# Side-chain changes in a nanobody against a PD(D/E)XK endonuclease domain-containing protein

The site on this PD(D/E)XK endonuclease domain-containing protein posed a mixed chemical problem. Aromatic rings lay among lysines and an arginine, on a surface assembled from helix, strand and loop. A binder had to cover nonpolar groups while leaving the neighboring charges either paired or in contact with water. All structures and outcomes came from computing and comparing predicted interfaces, and none was measured.

Target sequence: MTSLIRNRNQVKQVIDFTGVQNGNMHPSDVDFVLEFDNHVLILGEVKRKYNKIPTGQKLILERIIDKWGEGGIALKVEHEYKDDKTNIPLDECVVTARYYKGNWTYFKEPKNFISYINKIGKHFNCSKCKF

Starting nanobody: QVQLVESGGGLVQAGASLRLSCAASGSTVNAPLSRMGWYRQAPGKQRELVAAITNAFGSTNYADSVKGRFTISRDRAKNMVYLQMNSLKPEDTAVYYCNFDAMPGPEDEESWGQGTQVTVSS

Predicted structure:
């Protein structure tokens, strides 16, 4: 399998938000975006198990997804890597929560990331939304 | 668990109309991230989607072979889903199954009815 991490040296550089700030306003990032044919939009935050999405970042996800409308979902995705130097393979992660139409749903049982994405694709009849 | 009961199948001539009904019951019938729909299976063929309607937005999706002839609709107050089938063709002959599919988050929640036979004679 060919890695999708482009330019590994450049990926190790962090983007420093210092200087693009007005009080509490500063750039935010999203760990991943999947968008399919202007139909399905999936925004994701990847966290170590038990970590929470910060309130400000959670609000940004909610606002973007709500503007997208039907087909827009935000996901909380978790991993159990404790070493902050290990690359996190997204296909080994699990989905533990989702945001849709004003509501966060937290799962009692985590769902495999690929399986959950494929179910979203089936639900919206979006044939390109599968892996 | 959602329970689904279909009705409205039968034997009709080509060009006729039928209306299929599906009554849904259960605690998750109104899950926002859910859909109901109709699949069909002809003898020797795989089950295929005919039409679906989402709960939250009411968006519809149709198989190409039925576009313009079939209409799916939902009565949320009665938890009913309907398939109006106009201009029926012999190729529409199949067992039609009502389907409920929800992603409320904890587990895959998919339910099927027992099916209703539609036979279209030439």
């Amino acid at each position: 399998m060919t890695s999708l991490i482009r330019n590994r040296n450049q990926v190790k550089q962090v983007i420093d938000f210092t200087g693009v700030q007005n009080g509490n306003m500063h750039p935010s990032d999203v760990d991943f975006v999947l968008e399919f044919d202007n139909h399905v939009l999936i925004l994701g935050e990847v966290k170590r198990k038990y970590n929470k999405i910060p309130t400000g970042q959670k609000l940004i996800l909610e606002r973007i997804i709500d503007k997208w409308g039907e087909g827009g979902i935000a996901l909380k995705v978790e991993h159990e890597y404790k070493d902050d130097k290990t690359n996190i393979p997204l296909d080994e992660c699990v989905v533990t929560a989702r945001y849709y139409k004003g509501n966060w749903t937290y799962f009692k049982e985590p769902k495999n990331f690929i399986s959950y994405i494929n179910k979203i694709g089936k639900h919206f009849n979006c044939s390109k939304c599968k892996f | 668990q959602v329970q689904l009961v279909e009705s409205g199948g039968g034997l009709v001539q080509a060009g006729a109309s039928l209306r299929l009904s599906c009554a849904a019951s259960g605690s998750t019938v109104n899950a926002p991230l859910s859909r109901m729909g109709w699949y069909r299976q002809a003898p020797g063929k795989q089950r295929e989607l005919v039409a679906a309607i989402t709960n939250a937005f009411g968006s519809t999706n149709y198989a190409d072979s039925v576009k313009g002839r079939f209409t799916i609709s939902r009565d949320r107050a009665k938890n009913m889903v309907y398939l109006q089938m106009n201009s029926l063709k012999p190729e529409d002959t199949a067992v039609y199954y009502c389907n409920f599919d929800a992603m409320p988050g904890p587990e895959d929640e998919e339910s099927w009815g027992q099916g209703t036979q539609v036979t279209v004679s030439s």

Residues were numbered sequentially along each chain, without an antibody numbering scheme. Each variant was made from the best design so far, called the reference, and compared with it.

## 1. Leucine 33 to isoleucine

Binder Leu33, in the first binding loop (CDR1), was changed to isoleucine. Its contacts were unknown, because the starting design had no reliable placement on the target. Predicted affinity rose, and the variant became the reference.

Ile33 packed against target Arg98, Tyr100, His123 and Phe124. Isoleucine branches closer to the backbone than leucine, and that shape probably fitted this largely aromatic cluster better.

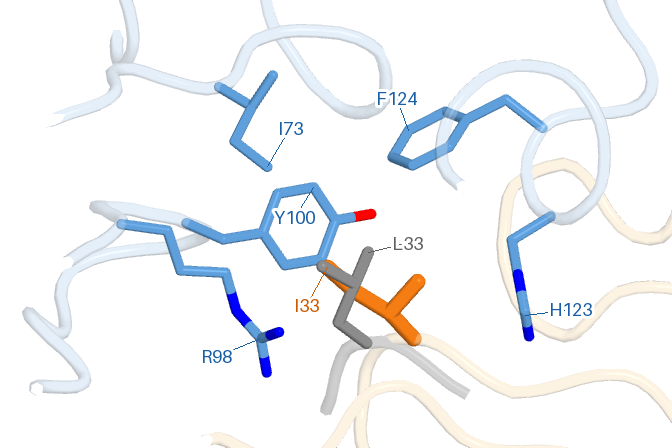
Leucine 33 to isoleucine, with the old side chain in gray, the new one in orange, and target Ile73, Arg98, Tyr100, His123 and Phe124 in blue. Throughout, dashed lines are the polar contacts of just the one model drawn; only those that persist from model to model count as bonds in the text.

## 2. Proline 104 to serine

In CDR3, serine replaced Pro104, which only grazed target Arg98. The change raised predicted affinity and was carried forward.

The backbone of Ser104 hydrogen-bonded to Arg98. Farther along the loop, binder Pro106 gained a backbone-to-backbone hydrogen bond with target Lys108, while binder Glu107 packed against that lysine and formed a salt bridge with it. Removing the proline ring frees a backbone NH and relaxes the chain, which may have let the loop settle onto the target.

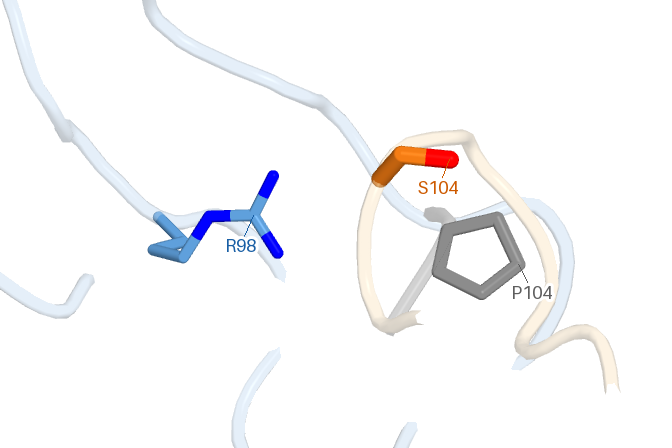
Proline 104 to serine, with target Arg98.

## 3. Arginine 35 to leucine

Arg35 of CDR1, which lay against the similarly charged target Lys122, was changed to leucine. Predicted affinity stayed about level, and the reference was retained.

Leu35 packed against target Lys122 and His123. Any relief from charge repulsion was apparently small or offset by other effects.

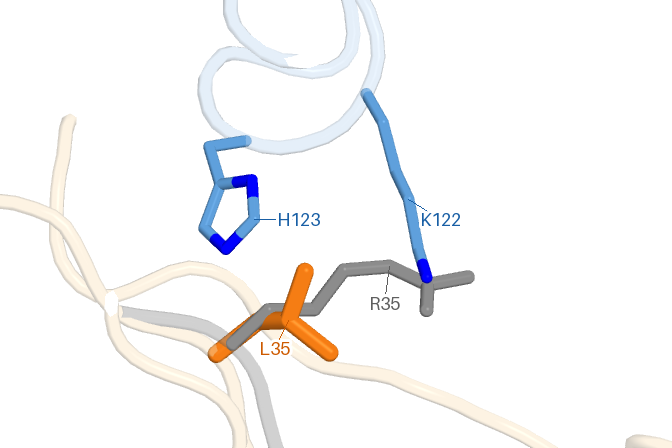
Arginine 35 to leucine, with target Lys122 and His123.

## 4. Aspartate 101 to glutamate

Binder Asp101, in CDR3, formed a salt bridge with target Lys122 and a backbone hydrogen bond to target His123. When it was lengthened to glutamate, predicted affinity fell, so aspartate was kept.

Glu101 preserved the salt bridge and packed against both residues, but the hydrogen bond disappeared. Target Lys108 also lost its hydrogen bond with binder Pro106 and its salt bridge with binder Glu107. The extra methylene probably displaced the loop.

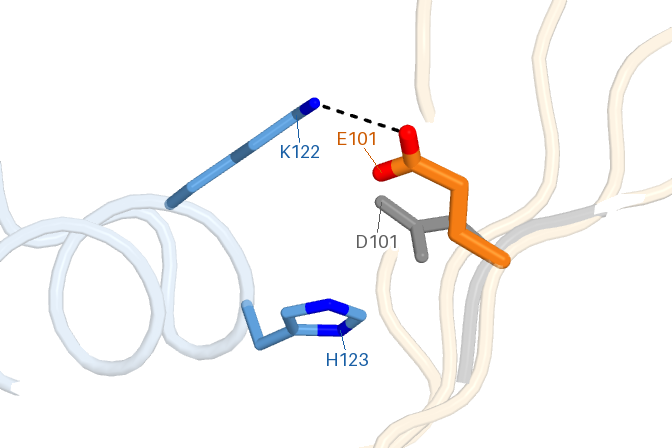
Aspartate 101 to glutamate, beside target Lys122 and His123.

## 5. Alanine 56 to valine

Valine replaced Ala56, a CDR2 residue resting on target Phe124. There was little difference in predicted affinity, and the change was not adopted.

Val56 still touched Phe124, although the backbone hydrogen bonds from binder Thr60 to target Asn125 and from binder Asp101 to target His123 were lost. The added nonpolar surface may have compensated for them.

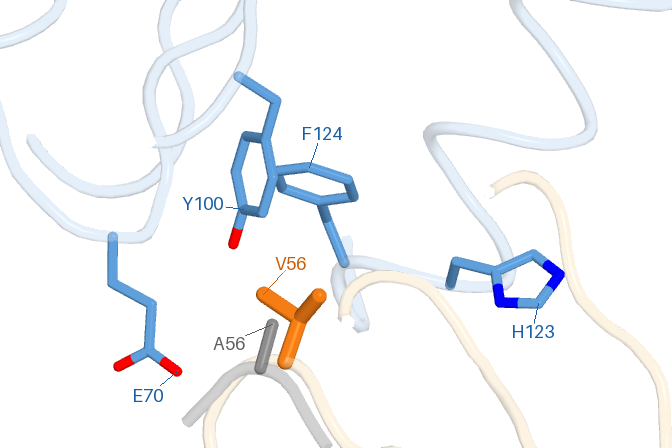
Alanine 56 to valine, with target Glu70, Tyr100, His123 and Phe124.

## 6. Threonine 54 to phenylalanine

Thr54 of CDR2, in contact with target His123, was exchanged for phenylalanine. This lowered predicted affinity, and the reference stood.

Phe54 reached both His123 and target Asn125, but binder Ser59 lost its own contact with Asn125. The ring seemed to gain its contact by crowding out a neighbor.

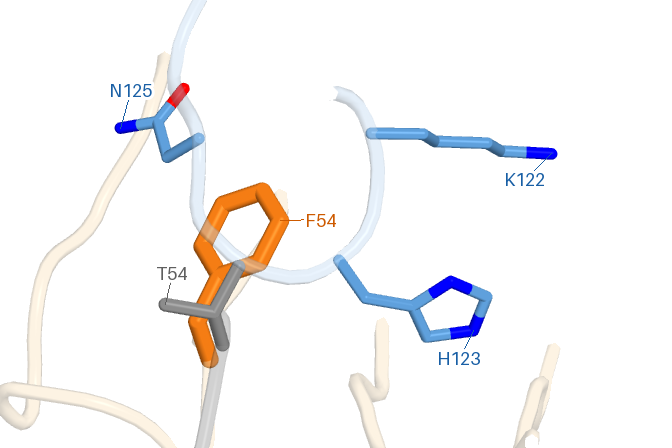
Threonine 54 to phenylalanine, with target Lys122, His123 and Asn125.

## 7. Alanine 31 to serine

Ala31 of CDR1, which made no consistent contact with the target, was changed to serine. Predicted affinity was essentially unchanged, and alanine stayed.

Ser31 found no lasting partner either, so its hydroxyl probably had little bearing on the interface.

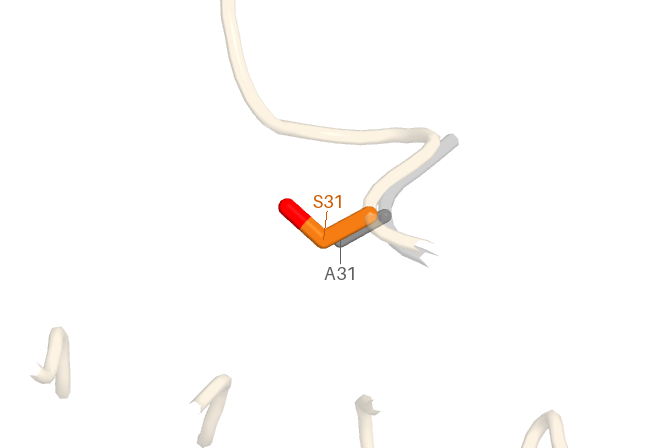
Alanine 31 to serine, with no target residue near enough to be drawn.

## 8. Isoleucine 33 to glutamine

Glutamine replaced binder Ile33, which sat among target Arg98, Tyr100, His123 and Phe124. Predicted affinity fell sharply, and the variant was set aside.

The nanobody could no longer be placed with confidence. A flexible, polar amide was probably a poor substitute for a compact hydrocarbon against these rings.

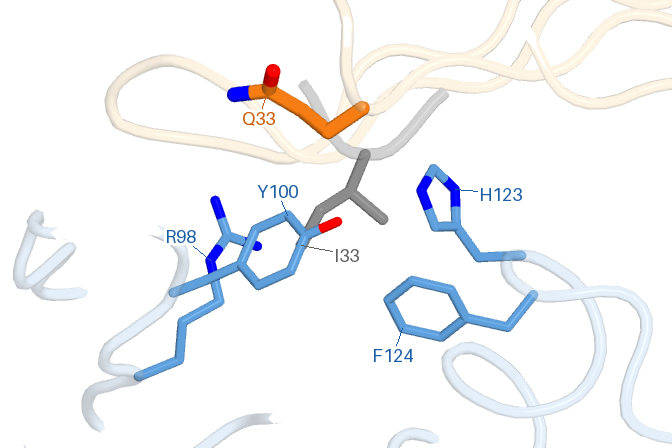
Isoleucine 33 to glutamine, with target Arg98, Tyr100, His123 and Phe124.

## 9. Alanine 56 to leucine

Binder Ala56, against target Phe124, was changed to leucine. A large fall in predicted affinity followed, and alanine was retained.

No dependable binding geometry emerged. Since valine had been tolerated, the space beside Phe124 appeared to allow modest growth but not the longer reach of leucine.

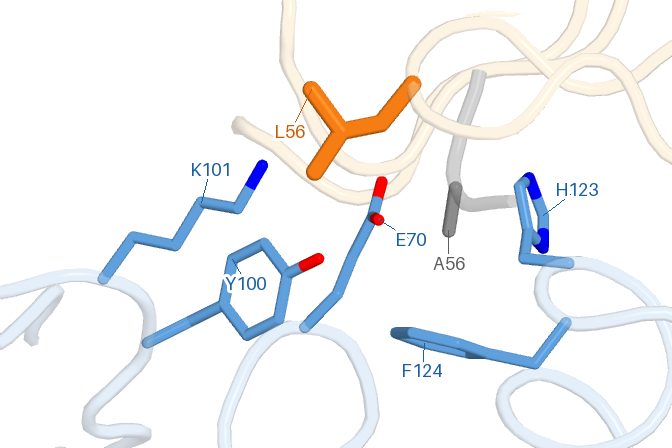
Alanine 56 to leucine, with the variant laid onto the earlier design's pose beside target Glu70, Tyr100, Lys101, His123 and Phe124.

## 10. Glycine 105 to asparagine

Gly105 of CDR3 lightly brushed target Thr105 and Phe107. With asparagine in its place, predicted affinity dropped steeply, and the reference was kept.

The modelled complex was too uncertain to assign contacts. The loop may have needed a backbone conformation that favors glycine, or may have lacked room for a side chain.

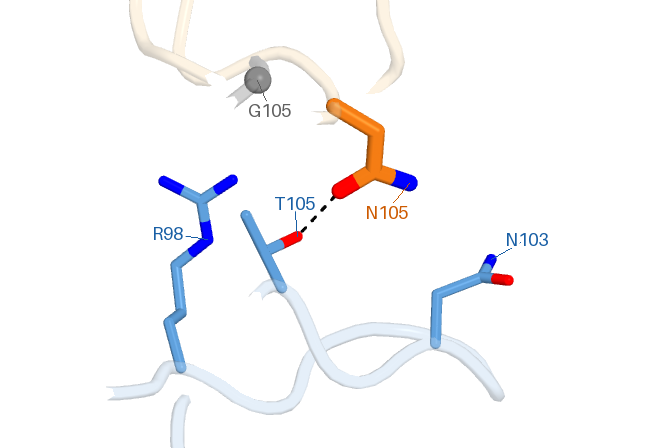
Glycine 105 to asparagine, with target Arg98, Asn103 and Thr105.

## 11. Proline 32 to leucine

Pro32 of CDR1, which lay against target Tyr100, was changed to leucine. Predicted affinity fell, so proline remained.

Leu32 touched target Tyr100 and Lys101. Binder Arg35 gained a hydrogen bond to the backbone of target Lys122, and binder Asp101 gained a salt bridge with target Lys119. However, binder Ser59 parted from target Asn125, and binder Glu107 lost its salt bridge with target Lys108. Without the rigid proline, the interface apparently rearranged at a cost that the new contacts did not repay.

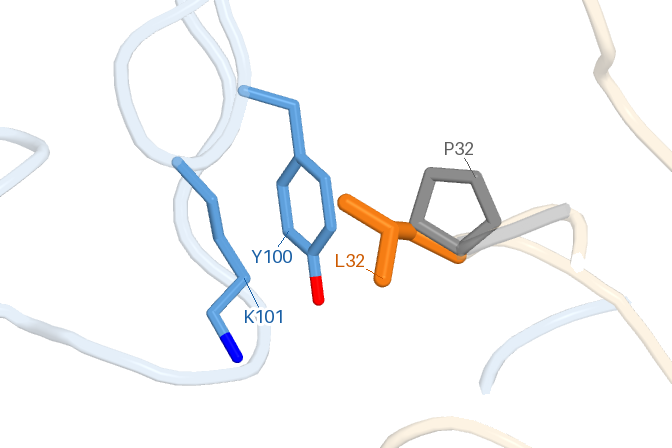
Proline 32 to leucine, with target Tyr100 and Lys101.

## 12. Serine 59 to tyrosine

Tyrosine replaced Ser59, a CDR2 residue touching target Asn125. The variant showed a steep fall in predicted affinity and was dropped.

Its position on the target was unresolved. The large ring may have been too bulky for the place where CDR2 met the target.

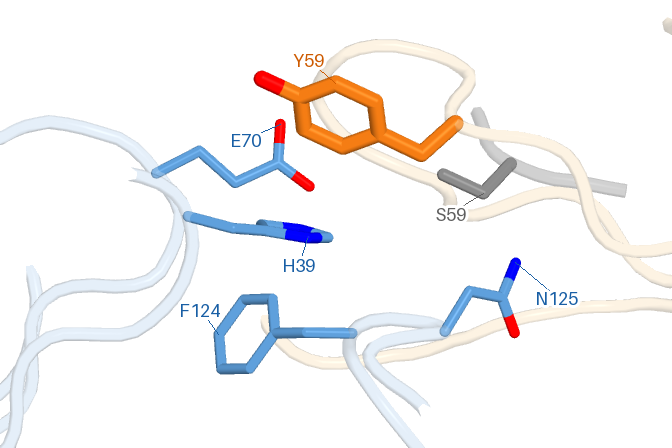
Serine 59 to tyrosine, with target His39, Glu70, Phe124 and Asn125.

## 13. Aspartate 101 to glutamine

Binder Asp101, with its salt bridge to target Lys122 and backbone hydrogen bond to target His123, was changed to glutamine. Predicted affinity fell far below that of the reference, which was retained.

No credible complex was obtained. Glutamine is about as long as glutamate but uncharged, so its larger penalty suggested that both the charge and the shortness of aspartate mattered.

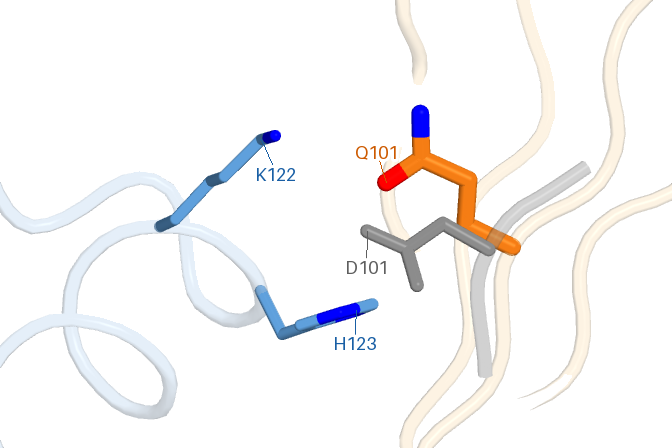
Aspartate 101 to glutamine, with target Lys122 and His123.

## 14. Isoleucine 33 to leucine

Binder Ile33, in contact with target Arg98, Tyr100, His123 and Phe124, was returned to leucine, this time with binder Ser104 present. The reversal greatly lowered predicted affinity and was not kept.

Like the starting design, the variant had no reliable placement. Ser104 evidently could not make up for the loss of isoleucine, and because the two side chains are isomers, shape was the likely cause.

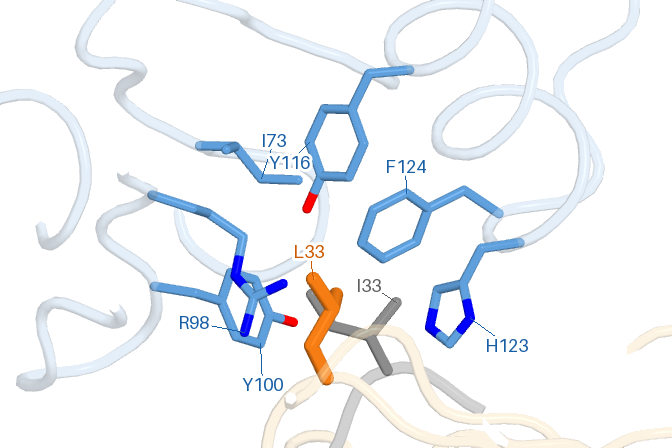
Isoleucine 33 to leucine, with target Ile73, Arg98, Tyr100, Tyr116, His123 and Phe124.

## 15. Alanine 102 to serine

Ala102 of CDR3, in marginal contact with target His123, was changed to serine. Predicted affinity rose, making this variant the reference.

Ser102 touched His123 just as lightly, so the contacts did not explain the gain.

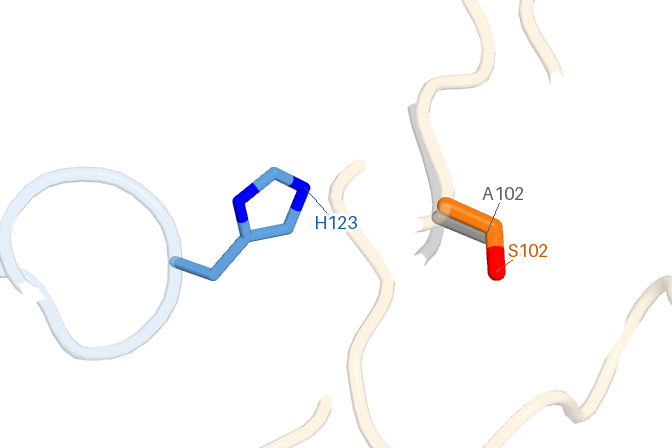
Alanine 102 to serine, with target His123.

## 16. Threonine 60 to tryptophan

Tryptophan replaced Thr60 of CDR2, whose backbone hydrogen-bonded to target Asn125. Predicted affinity held roughly steady, and threonine was kept.

Trp60 made the same bond. An interaction through the main chain probably depended little on the attached side chain.

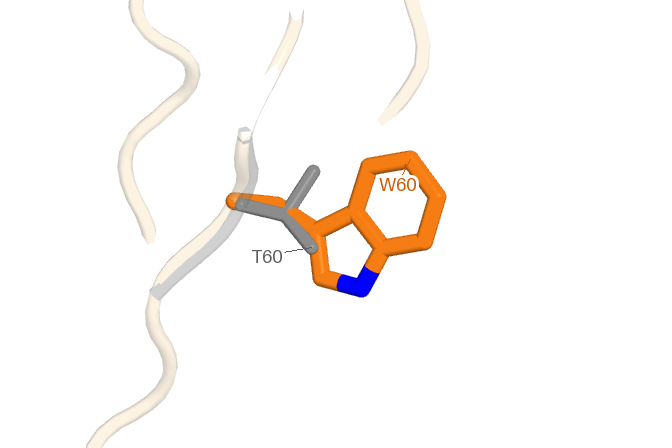
Threonine 60 to tryptophan, with no target residue near enough to be drawn.

## 17. Serine 104 to proline

Binder Ser104, whose backbone hydrogen-bonded to target Arg98, was returned to proline in the reference carrying Ser102. Predicted affinity fell sharply, and serine was retained.

The variant had no well-defined position on the target. Proline lacks a backbone NH and restricts the chain, so it plausibly disrupted the bond to Arg98. Variant 1 had nevertheless adopted a defined pose with Pro104 and Ala102, and the contacts did not explain this difference.

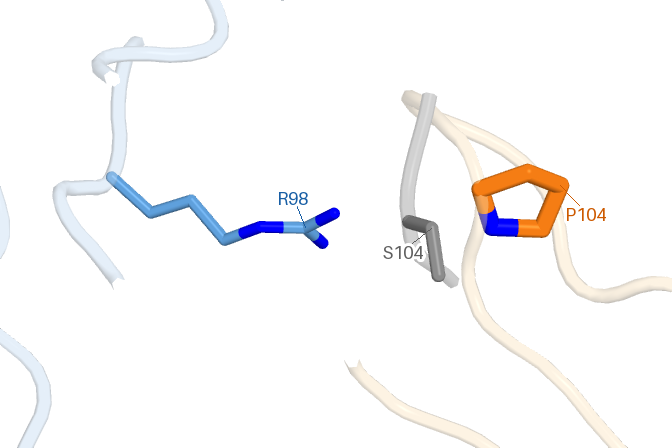
Serine 104 to proline, with target Arg98.

## The resulting design and the preferences of the site

The best design was variant 15, which combined leucine 33 to isoleucine, proline 104 to serine and alanine 102 to serine. Its predicted affinity was far above that of the start, although its interface was modelled with only moderate confidence.

Final nanobody: QVQLVESGGGLVQAGASLRLSCAASGSTVNAPISRMGWYRQAPGKQRELVAAITNAFGSTNYADSVKGRFTISRDRAKNMVYLQMNSLKPEDTAVYYCNFDSMSGPEDEESWGQGTQVTVSS

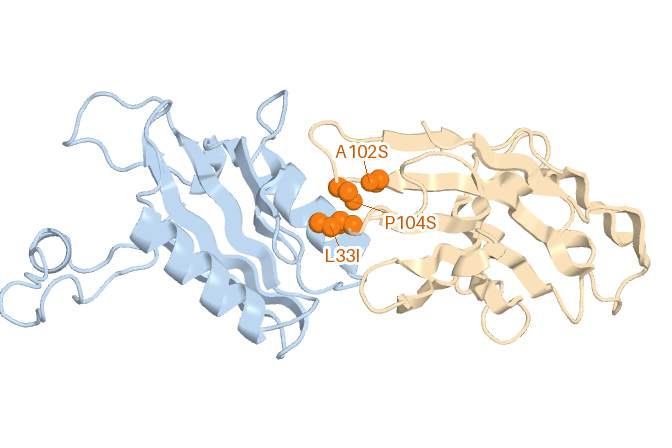
The whole final complex, with the target in pale blue, the binder in pale orange and the side chains that differ from the start as orange spheres.

All three binder loops carried the interface. In CDR1, the predictions favored isoleucine at position 33, against target Arg98, Tyr100, His123 and Phe124, and proline at 32, against Tyr100. In CDR2, they favored small residues at 54, 56 and 59, facing target His123, Phe124 and Asn125 respectively. Binder Phe57 also packed against target His39, Glu70, Gly71 and Phe124, but was never varied.

In CDR3, the preferred pattern was a short acid at 101 for target Lys122, serine at 102, serine at 104 with its backbone available to target Arg98, and glycine at 105. Untested residues completed this surface. Binder Met103 lay against target Tyr116, Lys119, Ile120 and His123, binder Pro106 and Glu107 engaged target Lys108, and binder Asp108 paired with target Lys111 and Lys119.

The changes tried at binder positions 31, 35 and 60 made little difference. The predictions weighed against leucine at 32, leucine or glutamine at 33, bulky residues at 54, 56 and 59, glutamate or glutamine at 101, proline at 104 and asparagine at 105. Overall, they favored closely fitted nonpolar side chains on the target's aromatic cluster, acidic partners for its lysines, and a CDR3 backbone free to form hydrogen bonds.